Engineer: The target is a bacterial polymerase nucleotidyl transferase domain-containing protein.

Target sequence: MKYIPIITKILKDYGVKEAAVFGSVARGEAKVGSDLDLLVTIPVGMGYLQYGGMKIELEEKLGVKVDLTEKNHIKPLLRSYIMQDLVHLSL

Starting minibinder: MRRMTRRERVAYAALDILEEFLDRGELPPHVPSPEEEVERMIREFRDPRLRRRLRRALRRIRRLQ

Co-folded model of the target and the binder:
């Protein structure tokens, strides 16, 4: 997956220690312009502007919309869907 | 139409994320002071639409605390 080095560098720069890709990109089903779905553990002390900045930087560098999901706040109905396809990132 | 600054785009993204937590009746667990951060954003940004959403979010934060 061509995104992994870019995602990894940005997440490390923001202090994220744990993340994974899920959804169509993780399943190899993504089309041109598909959203990138990321599951992240938000670092302690990260404010909303930092989190928003991380999202915007990812979108700028990757050229696609990025959806961030916080690991400890997954809606129960979505948990199986998210967890079945995870591609974990080496951070 | 006026182009949004990068700083404004970041603020809208931050607010979208905060609203997702609030829609579940939750505050993000890793943010030290959600109320203080939103209050600061209200002082720093002039966009009327952004300010209106921020004030609404602030009321929701106060109800949860």
């Amino acid at each position: 997956m061509k995104y992994i080095p870019i995602i990894t560098k940005i997440l490390k720069d923001y202090g994220v220690k744990e993340a994974a890709v899920f959804g169509s990109v993780a399943r190899g089903e993504a089309k041109v312009g598909s959203d990138l779905d990321l599951l992240v553990t938000i670092p302690v002390g990260m404010g909303y502007l930092q989190y928003g900045g991380m999202k915007i930087e990812l979108e700028e560098k990757l050229g696609v919309k990025v959806d961030l999901t916080e690991k400890n706040h997954i809606k129960p109905l979505l948990r199986s869907y998210i967890m079945q396809d995870l591609v974990h990132l080496s951070l | 139409m006026r182009r949004m600054t990068r700083r404004e785009r970041v603020a809208y993204a931050a607010l979208d994320i905060l609203e997702e937590f609030l829609d579940r009746g939750e505050l993000p667990p890793h943010v030290p002071s959600p109320e203080e951060e939103v209050e600061r954003m209200i002082r720093e940004f002039r966009d009327p639409r952004l300010r209106r959403r921020l004030r609404r979010a602030l009321r929701r934060i106060r109800r949860l605390q």

Analyst: Every structure and change in binding described here is a prediction, not a measurement.

Engineer: What does A14M do in the binder's first helix?

Analyst: Predicted binding is far weaker. Ala14 sits against the target's Tyr48 and Leu49, and with methionine the binder cannot be placed reliably. The longer side chain probably has no room between the helices.

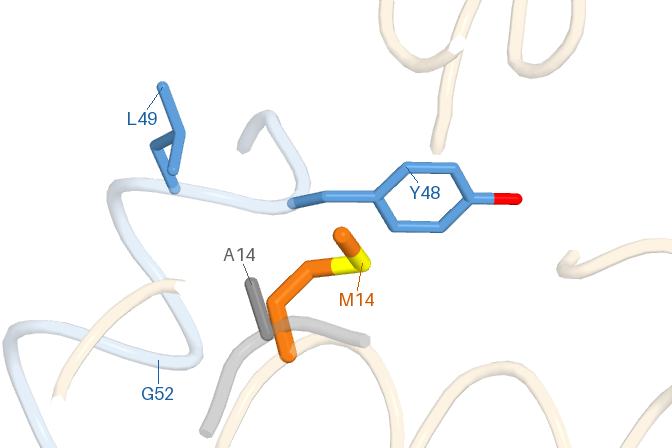
A14M, with the old side chain in gray, the new one in orange, and target residues Tyr48, Leu49 and Gly52 in blue. These views use one predicted model apiece and draw its polar contacts as dashes; the text counts only contacts that most of the models share.

Engineer: And H30G, in the loop after that helix?

Analyst: Predicted affinity rises, so this mutant becomes the baseline. Glycine gives up histidine's contacts with target Ile42, Pro43 and Val44 but keeps the backbone hydrogen bond to Gly45. Binder Arg6 and Arg9 also gain contact with target Ile56. Glycine's flexibility may let the binder settle more comfortably.

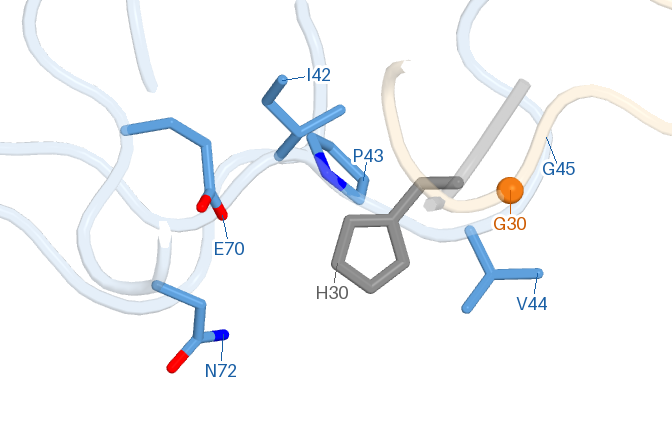
H30G beside target Ile42, Pro43, Val44 and Gly45.

Engineer: How does R6K fare, early in the first helix?

Analyst: It is expected to hurt. Like arginine, lysine touches target Ile56 and forms a salt bridge with Glu60, so the contacts do not explain the loss.

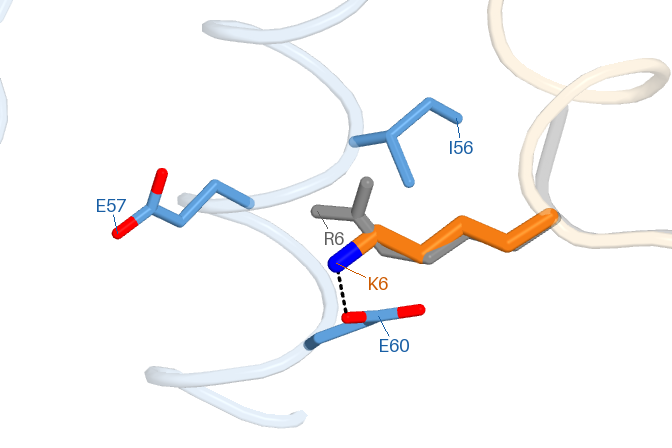
R6K near target Ile56, Glu57 and Glu60.

Engineer: What about E20A, farther along that helix?

Analyst: Predicted affinity decreases. Glu20 makes a backbone hydrogen bond to target His73, whereas alanine has no consistent contact, and binder Arg6 loses target Ile56. Since alanine has the same backbone atoms, a shift in the helix's position may be responsible.

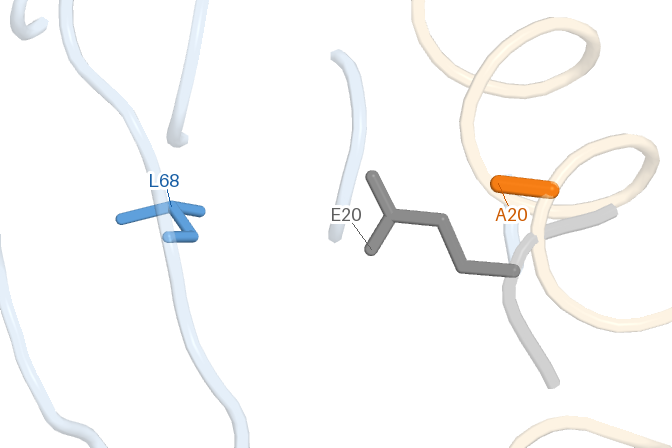
E20A shown with target Leu68.

Engineer: What happens with A13L, in the middle of the first helix?

Analyst: Predicted affinity falls sharply. Ala13 lies against target Gly52 and Ile56, and the mutant has no dependable bound arrangement. Alanine facing glycine lets helices approach closely, and leucine probably wedges them apart.

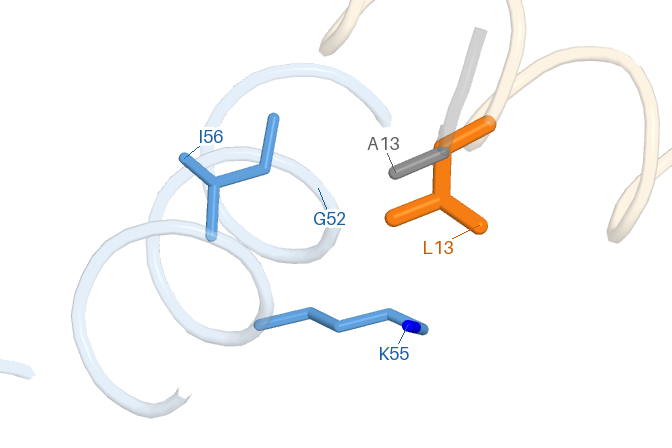
A13L opposite target Gly52, Lys55 and Ile56.

Engineer: And R24M, at the end of that helix?

Analyst: This substitution is expected to help, and it joins H30G in the baseline. Arginine touches and hydrogen-bonds to target His73, while methionine rests against both His73 and Lys75. Removing a positive charge near that lysine may be the benefit. Elsewhere, binder Glu37 gains a hydrogen bond to the backbone of target Leu49, and binder Gly30 loses its bond to target Gly45.

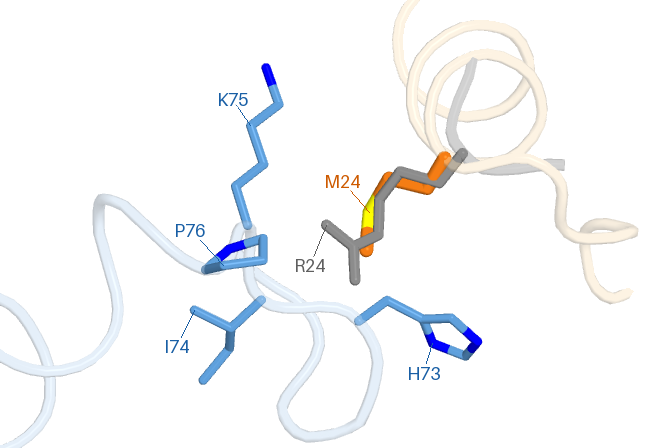
R24M beside target His73, Ile74, Lys75 and Pro76.

Engineer: How does L18N, also in the first helix, compare with that baseline?

Analyst: Predicted binding is weaker. Both side chains touch target Tyr48, but polar asparagine is probably a poorer partner for the aromatic ring. The hydrogen bond to target Gly45 returns, while the one to Leu49 disappears.

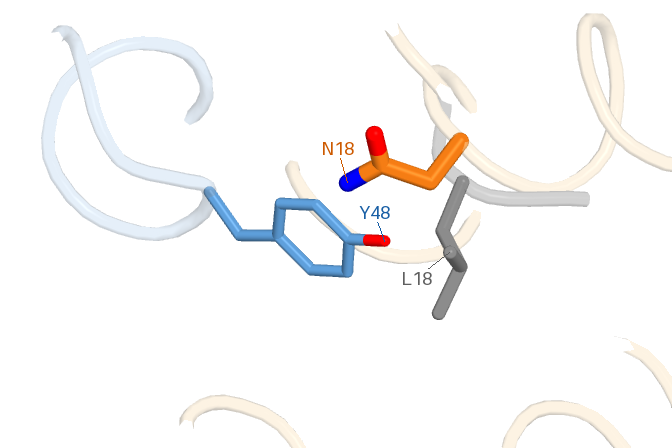
L18N next to target Tyr48.

Engineer: Back in the binder's loop, what does V31D do?

Analyst: It is expected to hurt a great deal. Valine lies along target Gly45, Met46 and Gly47, whereas aspartate only grazes Gly45. That stretch offers no positive charge, so shielding a carboxylate from water there is likely costly.

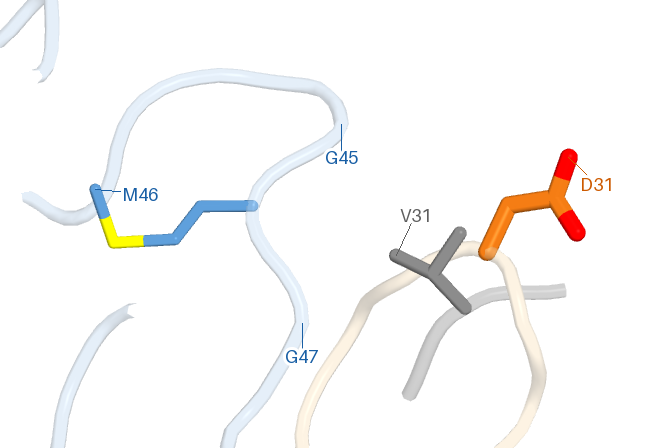
V31D beside target Gly45, Met46 and Gly47.

Engineer: And V31Y at the same position?

Analyst: Predicted affinity falls steeply. Tyrosine only skims the three target residues that valine rests on, and binder Met24 loses target Lys75. The ring may be too large to sit where valine does.

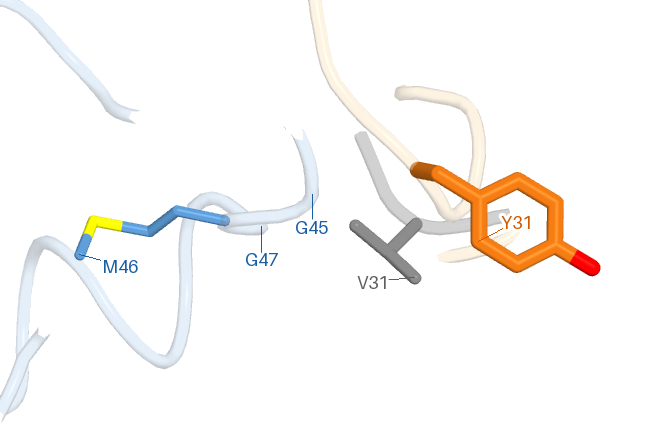
V31Y beside target Gly45, Met46 and Gly47.

Engineer: What about G30A, one residue earlier?

Analyst: Predicted affinity decreases. Glycine brushes target Gly47 and Tyr48, alanine brushes Met46, and binder Pro29 loses target Ile42. With so little direct contact, the difference may lie in loop shapes that glycine adopts more easily than alanine or histidine.

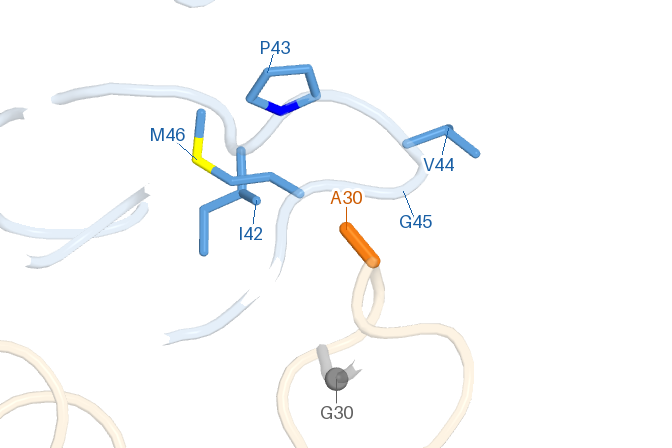
G30A with target Ile42 through Met46, the old binder overlaid on the new pose.

Engineer: In the binder's second helix, how does E37L fare?

Analyst: Predicted binding is much weaker. Glu37 touches target Gly47 and Tyr48 and hydrogen-bonds to the backbone of Leu49. Leucine touches Tyr48 and Leu49, but its side chain cannot make that bond. Binder Met24, Glu26 and Pro29 also lose contacts, so the cost on this baseline may reflect a wider shift.

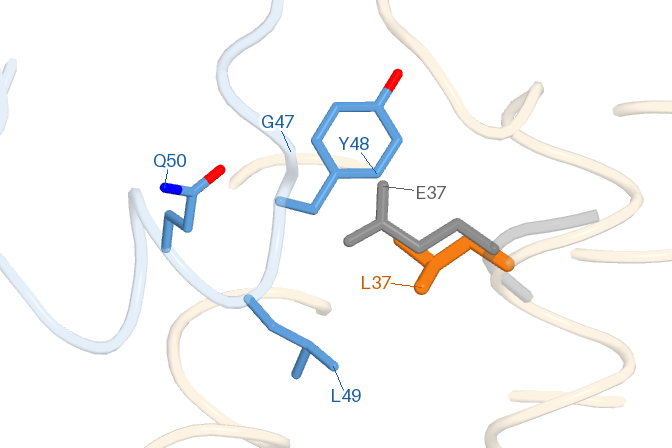
E37L near target Gly47, Tyr48, Leu49 and Gln50.

Engineer: What does A13G do in the first helix?

Analyst: Predicted affinity decreases greatly. Alanine's packing against target Gly52 and Ile56 gives way to faint contact with Gly52 and Lys55, and binder Ala14 loses target Leu49. Glycine may leave a gap and loosen the helix. Together with A13L, this suggests a space sized for a methyl group.

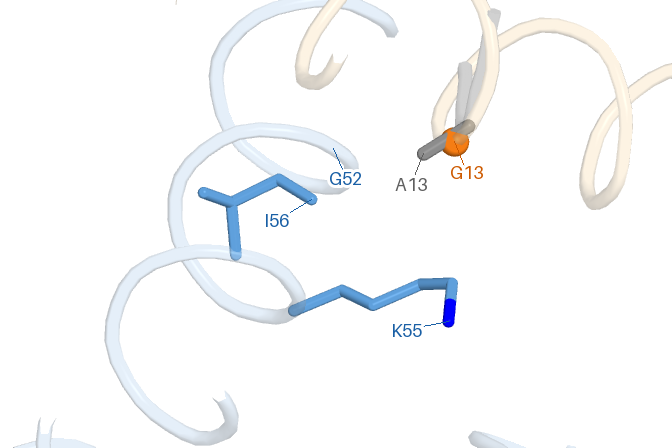
A13G opposite target Gly52, Lys55 and Ile56.

Engineer: And V31G in the loop?

Analyst: Predicted binding is far weaker. Glycine keeps only glancing contact with target Gly45 and Met46, and binder Pro29 loses target Ile42. Valine seems to provide a compact hydrophobic fit that aspartate, tyrosine and glycine all miss.

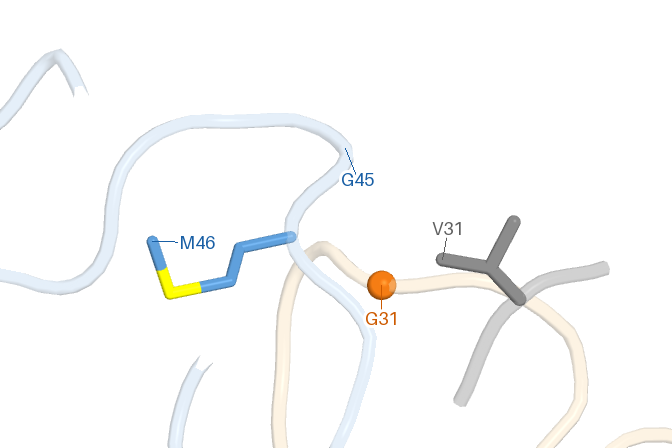
V31G with target Gly45 and Met46, the old binder overlaid on the new pose.

Engineer: Returning to the first helix, what about R6L?

Analyst: It is expected to hurt badly. Arginine's packing and salt bridge with target Glu60 vanish, and leucine scarcely reaches Ile56. On this baseline, apparently nothing makes up for the loss.

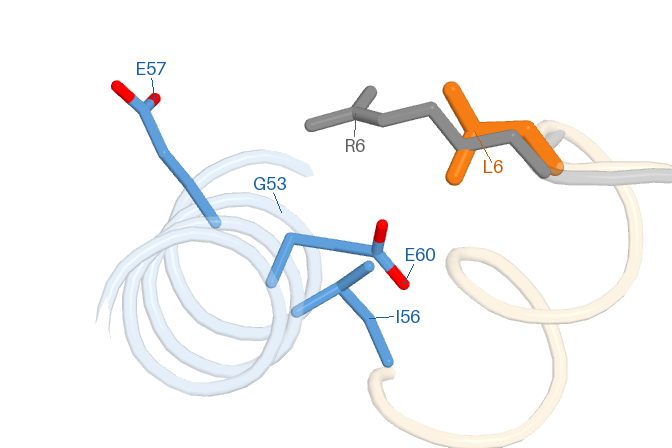
R6L near target Gly53, Ile56, Glu57 and Glu60.

Engineer: How does I17R fare, in the same helix?

Analyst: Predicted affinity increases, and the baseline now carries I17R with H30G and R24M. Isoleucine touches only target Tyr51. Arginine keeps that contact, reaches Ile42 and forms a salt bridge with Glu70, so its long stem probably preserves the packing while its charged tip adds an anchor. Binder Gly30 also regains its hydrogen bond to target Gly45, though binder Ala13, Ala14 and Met24 lose some packing.

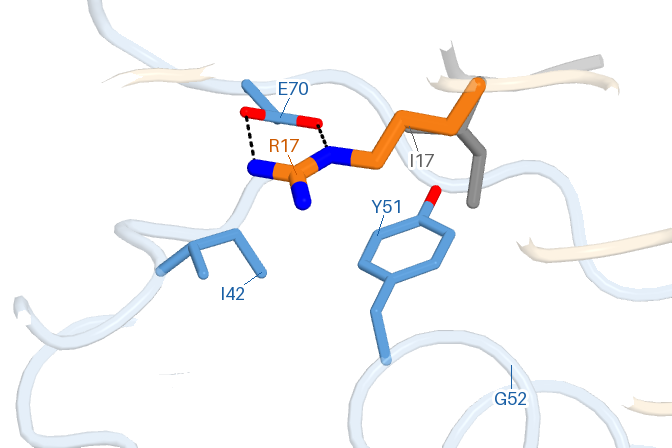
I17R among target Ile42, Tyr51, Gly52 and Glu70.

Engineer: What does E37L in the second helix do on this baseline?

Analyst: Predicted binding is about the same, so Glu37 stays. Leucine still touches target Tyr48 but loses Gly47 and the hydrogen bond to Tyr48's backbone. Among other shifts, binder Ala13, Ala14 and Arg17 gain target Gly52, Leu49 and Tyr48, respectively, which may compensate. The same substitution is very costly before I17R, so its effect depends on the rest of the binder.

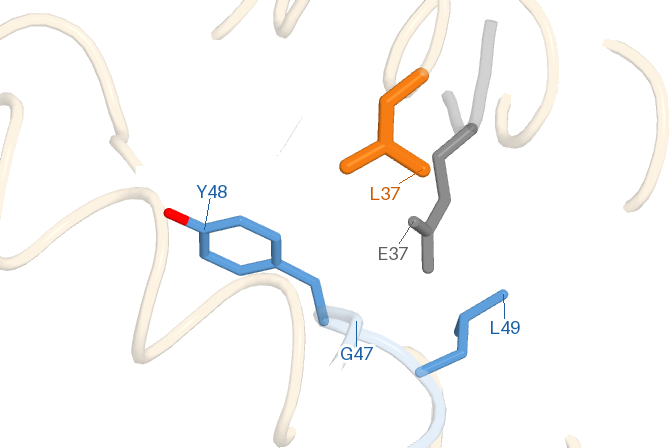
E37L near target Gly47, Tyr48 and Leu49.

Engineer: And R6I in the first helix?

Analyst: Predicted affinity is essentially unchanged, and Arg6 stays. Isoleucine loses the salt bridge and only grazes target Ile56 and Glu60, while binder Ala14 regains target Leu49. The bridge therefore looks dispensable here. Both the side chain and the baseline differ from the R6L mutant, so neither alone can be credited for the milder result.

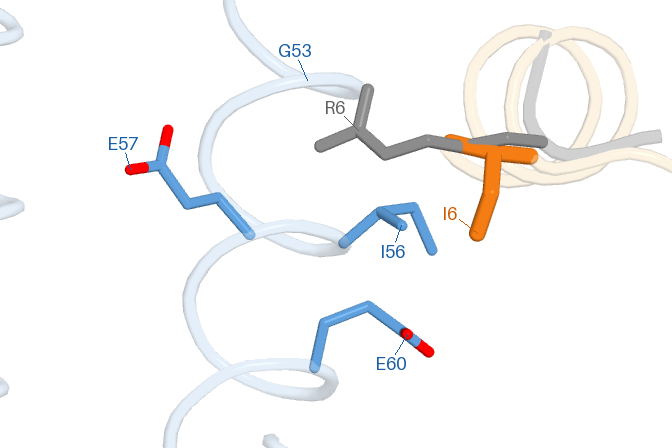
R6I near target Gly53, Ile56, Glu57 and Glu60.

Engineer: Which design comes out best overall?

Analyst: The one combining H30G, R24M and I17R, whose predicted binding is far stronger than the starting design's.

Its sequence: MRRMTRRERVAYAALDRLEEFLDMGELPPGVPSPEEEVERMIREFRDPRLRRRLRRALRRIRRLQ

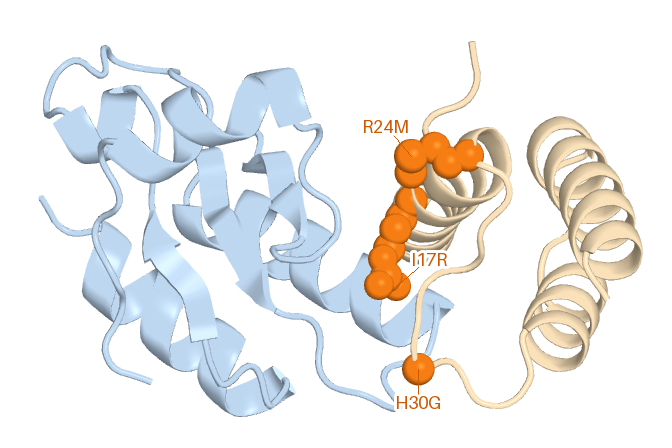
The whole final complex, with the target in pale blue, the binder in pale orange, and the I17R, R24M and H30G substitutions as orange spheres.

Engineer: What does this target want from a binder?

Analyst: The predictions favor a close, nonpolar fit along the target helix from Tyr48 to Ile56. On the binder, that means alanine at 13 and 14 and leucine at 18, with Val10, Val38 and Met41 adding contacts that no mutant tests. Around that core, they favor arginine at 17 to reach target Glu70, uncharged methionine at 24 beside target His73, and a loop with flexible Gly30 and compact Val31.

Binder Arg6 and Arg9 pair with target Glu60, and binder Glu37 hydrogen-bonds to the target's backbone. No replacement tried improves on Arg6 or Glu37, although R6I and E37L are each tolerated with Arg17 present.

In the binder, the predictions argue against bulk at 13 or 14, glycine at 13, lysine or leucine at 6, asparagine at 18, alanine at 20 or 30, and an acidic, aromatic or absent side chain at 31.